Student: The target is the bacterial UPF0102 protein F4212_12305: MGGVKQNIAKIGETFAADHLKAHGYEILVHNYRFQRGEIDLIAQHGNCIVFVEVKTRRSLKYGFPQHAVTKQKQRQISKIALAYLQTQDIIDTPCRFDVIAIHLSPQFDVLSLEQFENAFDFLPDPDMV

The starting minibinder is: MSREAFKRAMRGQELLHMELLDWKMERRGMSEEAQRAVREALREAYRRGDGERYLRILRAFRR

Structure prediction before any mutation:
Amino acid sequence: MGGVKQNIAKIGETFAADHLKAHGYEILVHNYRFQRGEIDLIAQHGNCIVFVEVKTRRSLKYGFPQHAVTKQKQRQISKIALAYLQTQDIIDTPCRFDVIAIHLSPQFDVLSLEQFENAFDFLPDPDMV
Amino acid sequence: MSREAFKRAMRGQELLHMELLDWKMERRGMSEEAQRAVREALREAYRRGDGERYLRILRAFRR
């Protein structure tokens, strides 16, 4: 059921965006798409642009959220982030890549929400080097 | 800004800034020699933790 999984991700992204706004971030873009991928949220905090991957899980069991992002995903997000910065003609702004891990109850209550700042560094595609 | 504060603020970003800088230099039609000089200057500023020079180099390519 693609619709249920898609709805869980969208709900998580909404909670993540609300969390960021409550902590002084400005949401610049929701679901920025480039080629065959997307970045869940692009935000600004002070003079830093923050690229956010939202990982949402819905479960009856408590467990520690997994915030690890595979190297393949890091390359994908990095490529999309570069495209965004080029499109906006941004060259001298600090950037970082964050993960927000959200655990939802079966009733869609937020059981936990953690933001991992600088979860990974820019990882270029080997062909870009 | 101190060397350590600069390194902390810019952790993991030199490669990204270099890609953006290369993209701008190509669009400006700069010679390969001039591009190498700029890249070396940015790398040196980063290595020394000279955030003022690092940002000045990047800002020269705004717009």
């Amino acid at each position: 059921m693609g619709g249920v999984k898609q709805n869980i991700a969208k709900i998580g992204e909404t909670f993540a965006a609300d969390h960021l706004k409550a902590h002084g971030y400005e949401i610049l873009v929701h679901n920025y798409r480039f080629q065959r991928g997307e970045i869940d949220l692009i935000a600004q905090h002070g003079n830093c642009i923050v690229f956010v991957e939202v990982k949402t899980r819905r479960s009856l069991k408590y467990g520690f959220p997994q915030h690890a992002v595979t190297k393949q995903k890091q390359r994908q997000i990095s490529k999309i982030a570069l495209a965004y910065l080029q499109t906006q003609d941004i060259i001298d702004t600090p950037c970082r890549f964050d993960v927000i891990a959200i655990h939802l109850s079966p009733q869609f209550d937020v059981l936990s929400l953690e933001q991992f700042e600088n979860a990974f560094d820019f990882l270029p595609d080997p062909d870009m080097v | 800004m101190s060397r350590e504060a600069f390194k902390r603020a810019m952790r993991g970003q030199e490669l990204l800034h270099m890609e953006l800088l290369d993209w701008k230099m190509e669009r400006r039609g700069m010679s390969e020699e001039a591009q190498r000089a700029v890249r070396e200057a940015l790398r040196e500023a980063y290595r020394r933790g000279d955030g003022e020079r690092y940002l000045r180099i990047l800002r020269a390519f705004r717009r």

Tutor: All structures and binding outcomes here are computed predictions, not measurements.

Student: The first step makes the binder mutations Gln13Asn and His17Tyr. Gln13 rests against target Pro94 and Cys95, hydrogen-bonding to the latter's backbone, while His17 grazes target Ile91 and Thr93. Verdict?

Tutor: Beneficial, as predicted, so both carry forward. Asn13 hydrogen-bonds to the target backbone at Cys95 and Phe122. Tyr17 does so at Thr93 and Cys95 and lies against Ile91 and Thr93, while binder Ala9 now meets target Pro94. The larger ring may fit more snugly, though neither mutation can be credited alone.

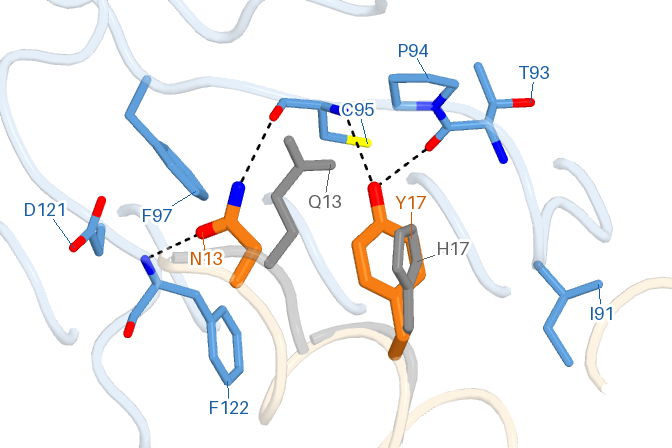
Gln13Asn and His17Tyr near target Thr93, Cys95 and Phe122, with old side chains gray, new ones orange and target residues blue. Here and below, any dashes link polar atoms that lie close in one sampled model; the description keeps to bonds found in a majority of the models.

Student: Next are Lys7Tyr and Glu19Ala. Lys7 has no lasting contact; Glu19 touches target Leu82, Phe122 and Met128. Do they make a weaker binder?

Tutor: A stronger one is predicted, in fact, and it becomes the best design so far. Tyr7 has no lasting contact either, and Ala19 keeps only Leu82. Removing a charge from a hydrophobic patch plausibly helps.

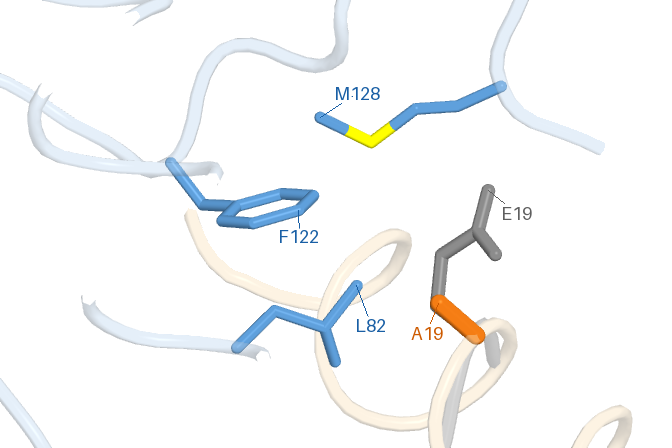
Glu19Ala beside target Leu82, Phe122 and Met128.

Student: Binder Lys24 forms a salt bridge with target Asp89. Is binding lost with Lys24Tyr?

Tutor: Yes, predicted binding declines sharply. Tyr24 hydrogen-bonds to Asp89 and leans on target Ile91, which apparently cannot replace the charge pairing.

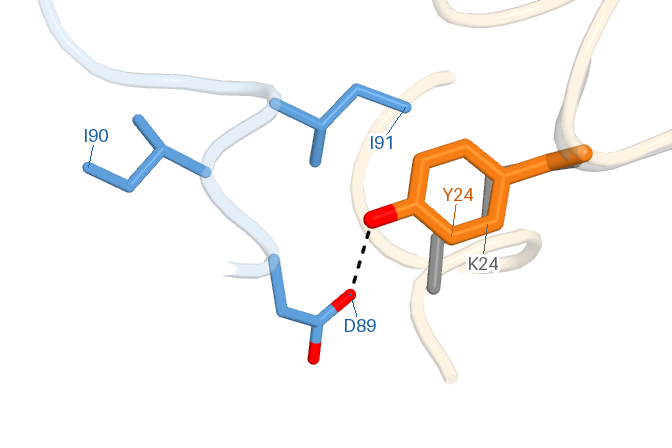
Lys24Tyr beside target Asp89 and Ile91.

Student: Binder Leu16 nestles among target Leu82, Leu85, Cys95 and Phe122, and Arg59 salt-bridges target Asp92. How do Leu16Phe and Arg59Glu affect the bound state?

Tutor: It is greatly destabilised in the prediction, with no reliable placement of the binder. Glutamate probably repels Asp92, and phenylalanine may crowd the hydrophobic patch.

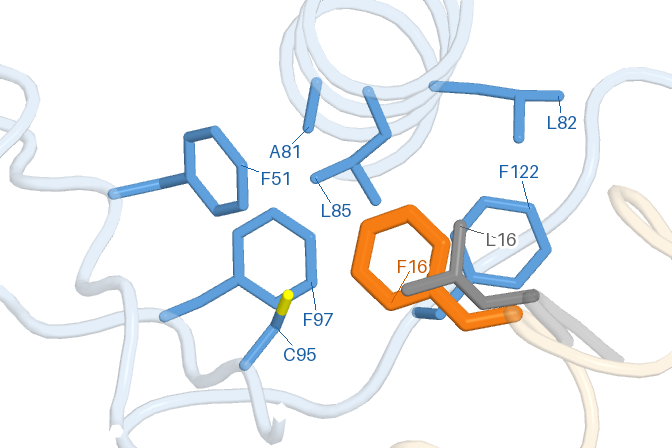
Leu16Phe among target Leu82, Leu85, Cys95 and Phe122.

Student: Binder Ala19 touches target Leu82, and Arg62, near the binder's end, salt-bridges target Asp92. Verdict on Ala19Ile with Arg62His?

Tutor: Predicted to be highly detrimental. Ile19 adds target Phe122, but His62 loses the salt bridge, and binder Leu15 slips off Phe122. The mostly uncharged histidine is a likely cause, though bulk at position 19 could contribute.

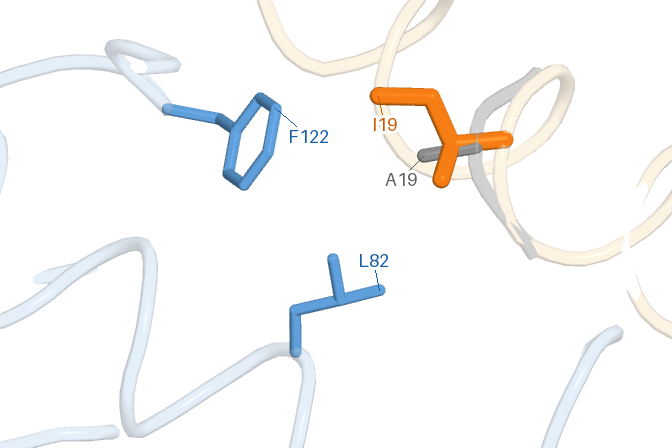
Ala19Ile beside target Leu82 and Phe122.

Student: Binder Leu15 lies against target Phe122 and Pro124, next to Leu16 in the hydrophobic patch. Might Leu15Val with Leu16His weaken binding?

Tutor: Yes, much weaker binding is expected, and no dependable complex emerges. Histidine presumably brings polar atoms into a greasy site, while valine has less reach.

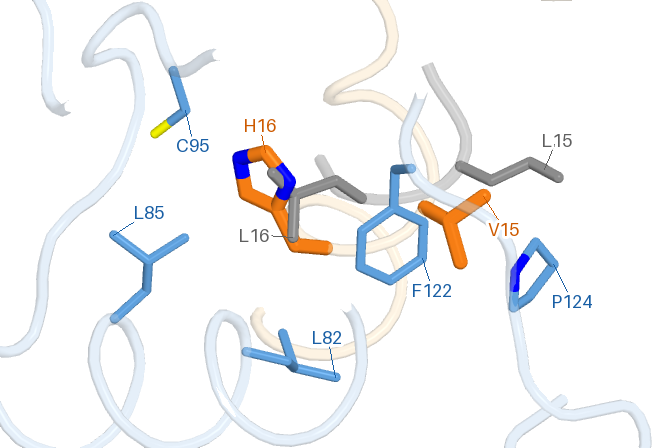
Leu15Val and Leu16His near target Leu82, Leu85, Phe122 and Pro124.

Student: Is binding lost with Arg62Ile alone, at the arginine paired with target Asp92?

Tutor: Yes, computed binding falls steeply. Ile62 settles on target Ile91, the salt bridge disappears, and binder Tyr17 and Leu58 lose their hold on Ile91. This suggests the position needs its positive charge.

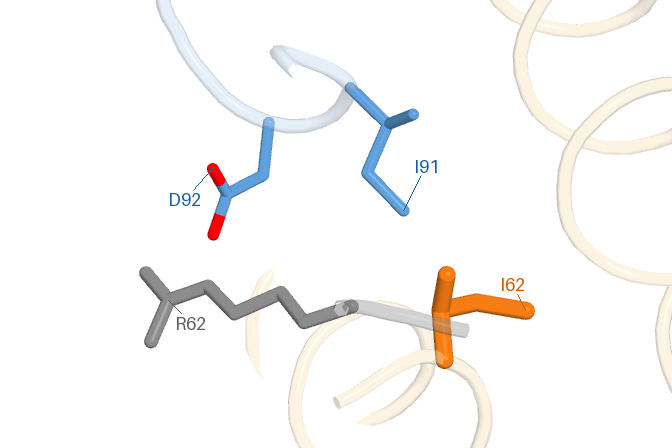
Arg62Ile beside target Ile91 and Asp92.

Student: Binder Arg11, in a loop, only brushes target Asp121, while Lys24 pairs with target Asp89. How would you characterise the bound state with Arg11Lys and Lys24Val?

Tutor: It is modelled as destabilised. Lys11 finds no steady partner, Val24 touches target Ile91, and binder Tyr17 loses target Ile91 and Thr93. Binder Arg27 takes over the bridge to Asp89, seemingly without making up the loss.

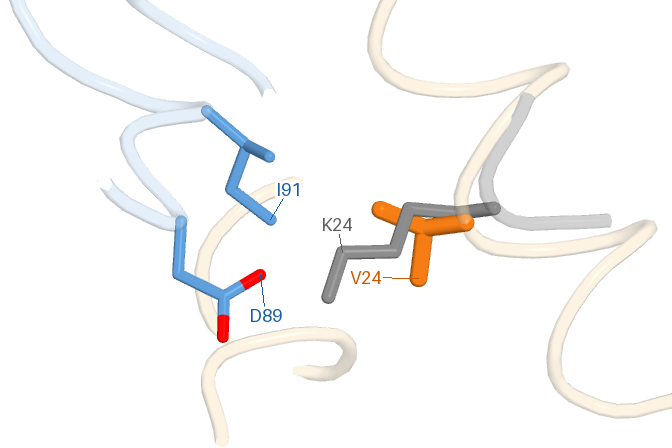
Lys24Val beside target Asp89 and Ile91.

Student: Binder Leu20 contacts target Leu82, Leu85 and Ile91, and Leu58 contacts target Ile91 and Asp92. Verdict on Leu20Pro with Leu58His?

Tutor: Severely detrimental in the prediction, with no trustworthy arrangement of the chains. Proline probably disrupts the binder's second helix, and histidine may suit Ile91 poorly.

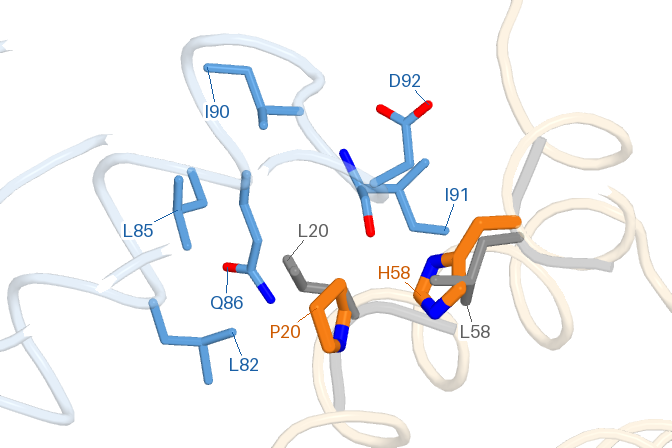
Leu20Pro and Leu58His laid onto the earlier design's pose, near target Leu82, Leu85, Ile91 and Asp92.

Student: Binder Asn13 bonds to the target backbone at Cys95 and Phe122, and Arg63 skims target Asp89. Would Asn13Asp with Arg63Ser give a weaker binder?

Tutor: Yes, far weaker by prediction, and its position is uncertain. Aspartate lacks asparagine's side-chain hydrogen-bond donor, and both mutations make the binder more negative near an acidic surface; either could matter.

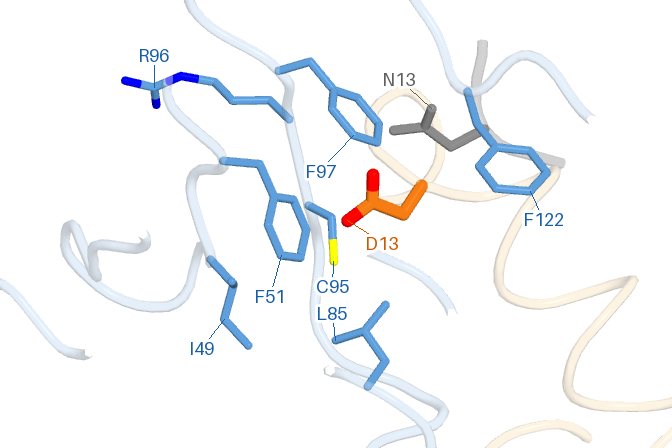
Asn13Asp laid onto the earlier design's pose, near target Cys95, Phe97 and Phe122.

Student: Back to binder Arg11, at the fringe of target Asp121, and Leu16, in the hydrophobic patch. Is binding lost with Arg11Pro and Leu16Ala?

Tutor: Yes, expected binding drops greatly, leaving no convincing pose. Alanine likely leaves the patch underfilled, and proline may distort the loop.

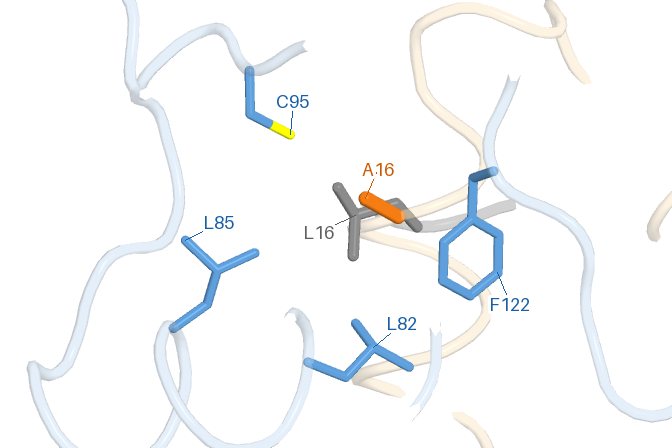
Leu16Ala among target Leu82, Leu85, Cys95 and Phe122.

Student: Met10, in the binder's first helix, hardly reaches target Asp92 and Pro94. What does Met10Tyr do to the bound state?

Tutor: It is predicted to stabilise it, giving the new best design so far. Tyr10 lies against both residues and hydrogen-bonds to the backbone of Asp92, while binder Asn13 gains packing against target Phe122. Aromatic rings sit well against proline, which may explain the gain.

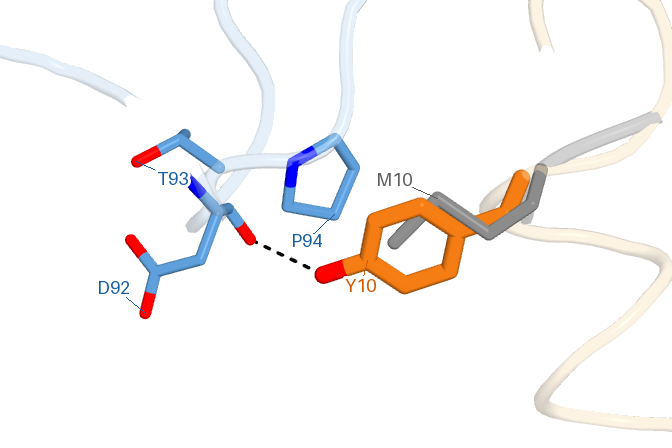
Met10Tyr beside target Asp92, Thr93 and Pro94.

Student: Binder Tyr17 bonds to the target backbone at Thr93 and Cys95, and Leu55 grazes target Asp92. Verdict on Tyr17Phe with Leu55Val?

Tutor: Neutral in the prediction, so neither is kept. Phe17 loses those bonds but contacts target Ile91, Asp92 and Thr93, and Val55 stays marginal. The ring seems to matter more than its hydroxyl.

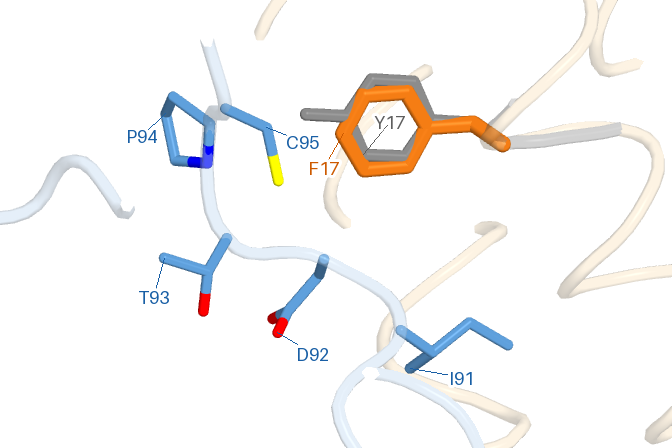
Tyr17Phe near target Ile91, Asp92, Thr93 and Cys95.

Student: Binder Tyr10 covers target Asp92 and Pro94, and Leu58 meets target Ile91 and Asp92. I wonder whether Tyr10Gly with Leu58Tyr weakens binding.

Tutor: Yes, modelled binding is far weaker. Tyr58 adds a hydrogen bond to the backbone of Ile91, but Gly10 holds nothing, and binder Ala9, Asn13 and Leu16 each lose some packing. Removing the ring at position 10 probably costs, though Tyr58 may share the blame.

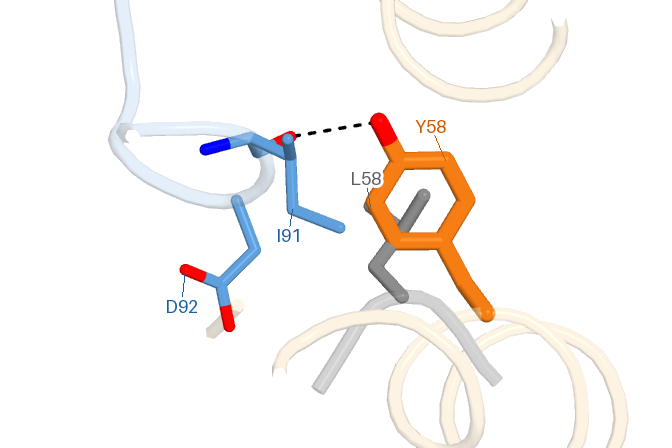
Leu58Tyr beside target Ile91 and Asp92.

Student: Binder Trp23 rests on target Gln86. Is binding lost with Trp23Phe?

Tutor: No, predicted binding is preserved, though the mutation is not adopted. Phe23 still meets Gln86, so a smaller ring appears sufficient.

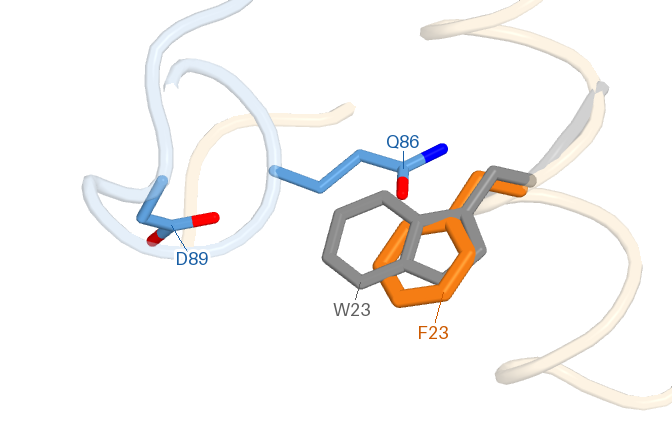
Trp23Phe beside target Gln86 and Asp89.

Student: And how does Trp23Ser, at that same contact with target Gln86, affect the bound state?

Tutor: The computed stability is essentially unaltered, and Trp23 stays. Ser23 scarcely reaches Gln86, suggesting that this contact contributes little.

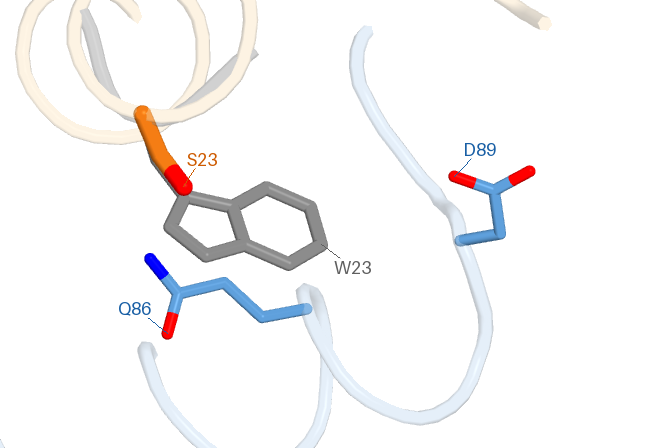
Trp23Ser beside target Gln86 and Asp89.

Student: Binder Ala19 sits on target Leu82, and Arg63 brushes target Asp89. Verdict on Ala19Ser with Arg63Ala?

Tutor: Predicted neutral, and not carried forward. Both contacts stay much the same. Serine is probably small enough to fit, and the terminal arginine looks dispensable.

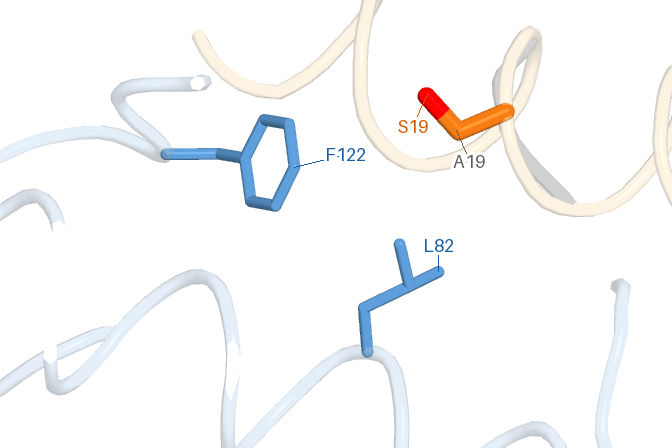
Ala19Ser beside target Leu82 and Phe122.

Student: Binder Gly12 lies in a loop, just touching target Asp121 and Phe122, while Leu20 meets target Leu82, Leu85 and Ile91. Do Gly12His and Leu20Ile make a weaker binder?

Tutor: Yes, a weaker one is predicted. Yet His12 reaches target Asn118 and hydrogen-bonds to Asp121, and Ile20 keeps the same partners, so the contacts do not explain the decline.

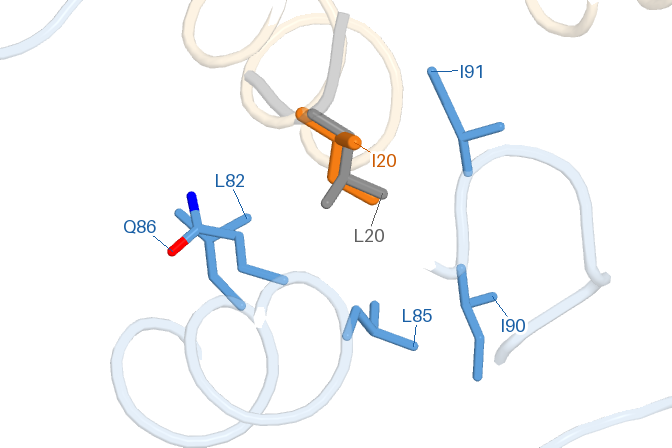
Leu20Ile beside target Leu82, Leu85 and Ile91.

Student: Binder Leu16 and Ala19 share target Leu82 in the hydrophobic patch. Is binding lost with Leu16Phe and Ala19Phe?

Tutor: Yes, predicted binding declines. Phe16 adds target Phe51, Ala81 and Phe97, and Phe19 adds target Phe122, Pro124 and Met128, but binder Tyr10 and Asn13 lose some packing. The bulky rings may shift the binder away from its other contacts.

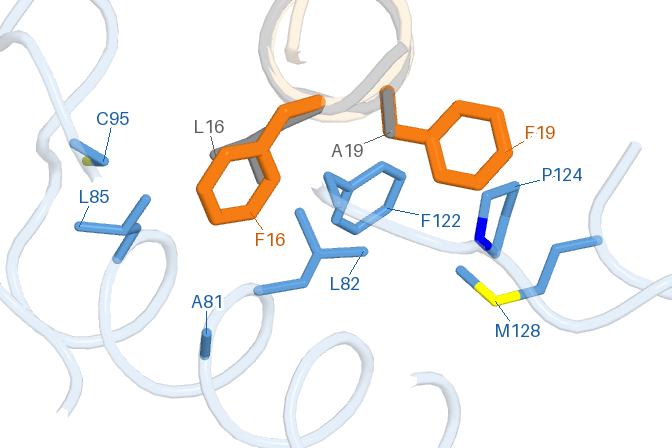
Leu16Phe and Ala19Phe near target Leu82, Phe122, Pro124 and Met128.

Student: Which design is best overall?

Tutor: The one carrying Lys7Tyr, Met10Tyr, Gln13Asn, His17Tyr and Glu19Ala. It is predicted to bind far better than the start, with a confidently modelled interface: MSREAFYRAYRGNELLYMALLDWKMERRGMSEEAQRAVREALREAYRRGDGERYLRILRAFRR

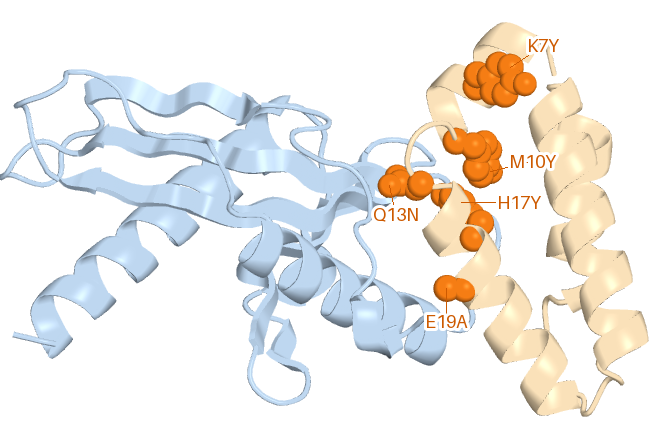
The final complex, with the target pale blue, the binder pale orange and side chains that differ from the start as orange spheres.

Student: What does this target want from a binder?

Tutor: The predictions favor leucines at binder positions 15, 16 and 20, covering the hydrophobic surface around target Leu82, Leu85 and Phe122, with a small, uncharged residue at 19. Along the target stretch from Asp92 to Cys95, they favor tyrosine at binder position 10, asparagine at 13 and an aromatic ring at 17. They also favor positive charges facing the target's acidic loop: binder Lys24 for Asp89, and Arg59 and Arg62 for Asp92, with binder Leu58 packed alongside. Binder positions 23 and 63 appear tolerant.

The clearest thing to avoid is trading the salt bridges at 24 or 62 for uncharged contacts. Paired mutations also argue, less directly, against acidic residues at 13 or 59, proline in the second helix, bulk at 19, and a polar, tiny or oversized side chain at 16. Touching more of the target does not by itself improve predicted binding.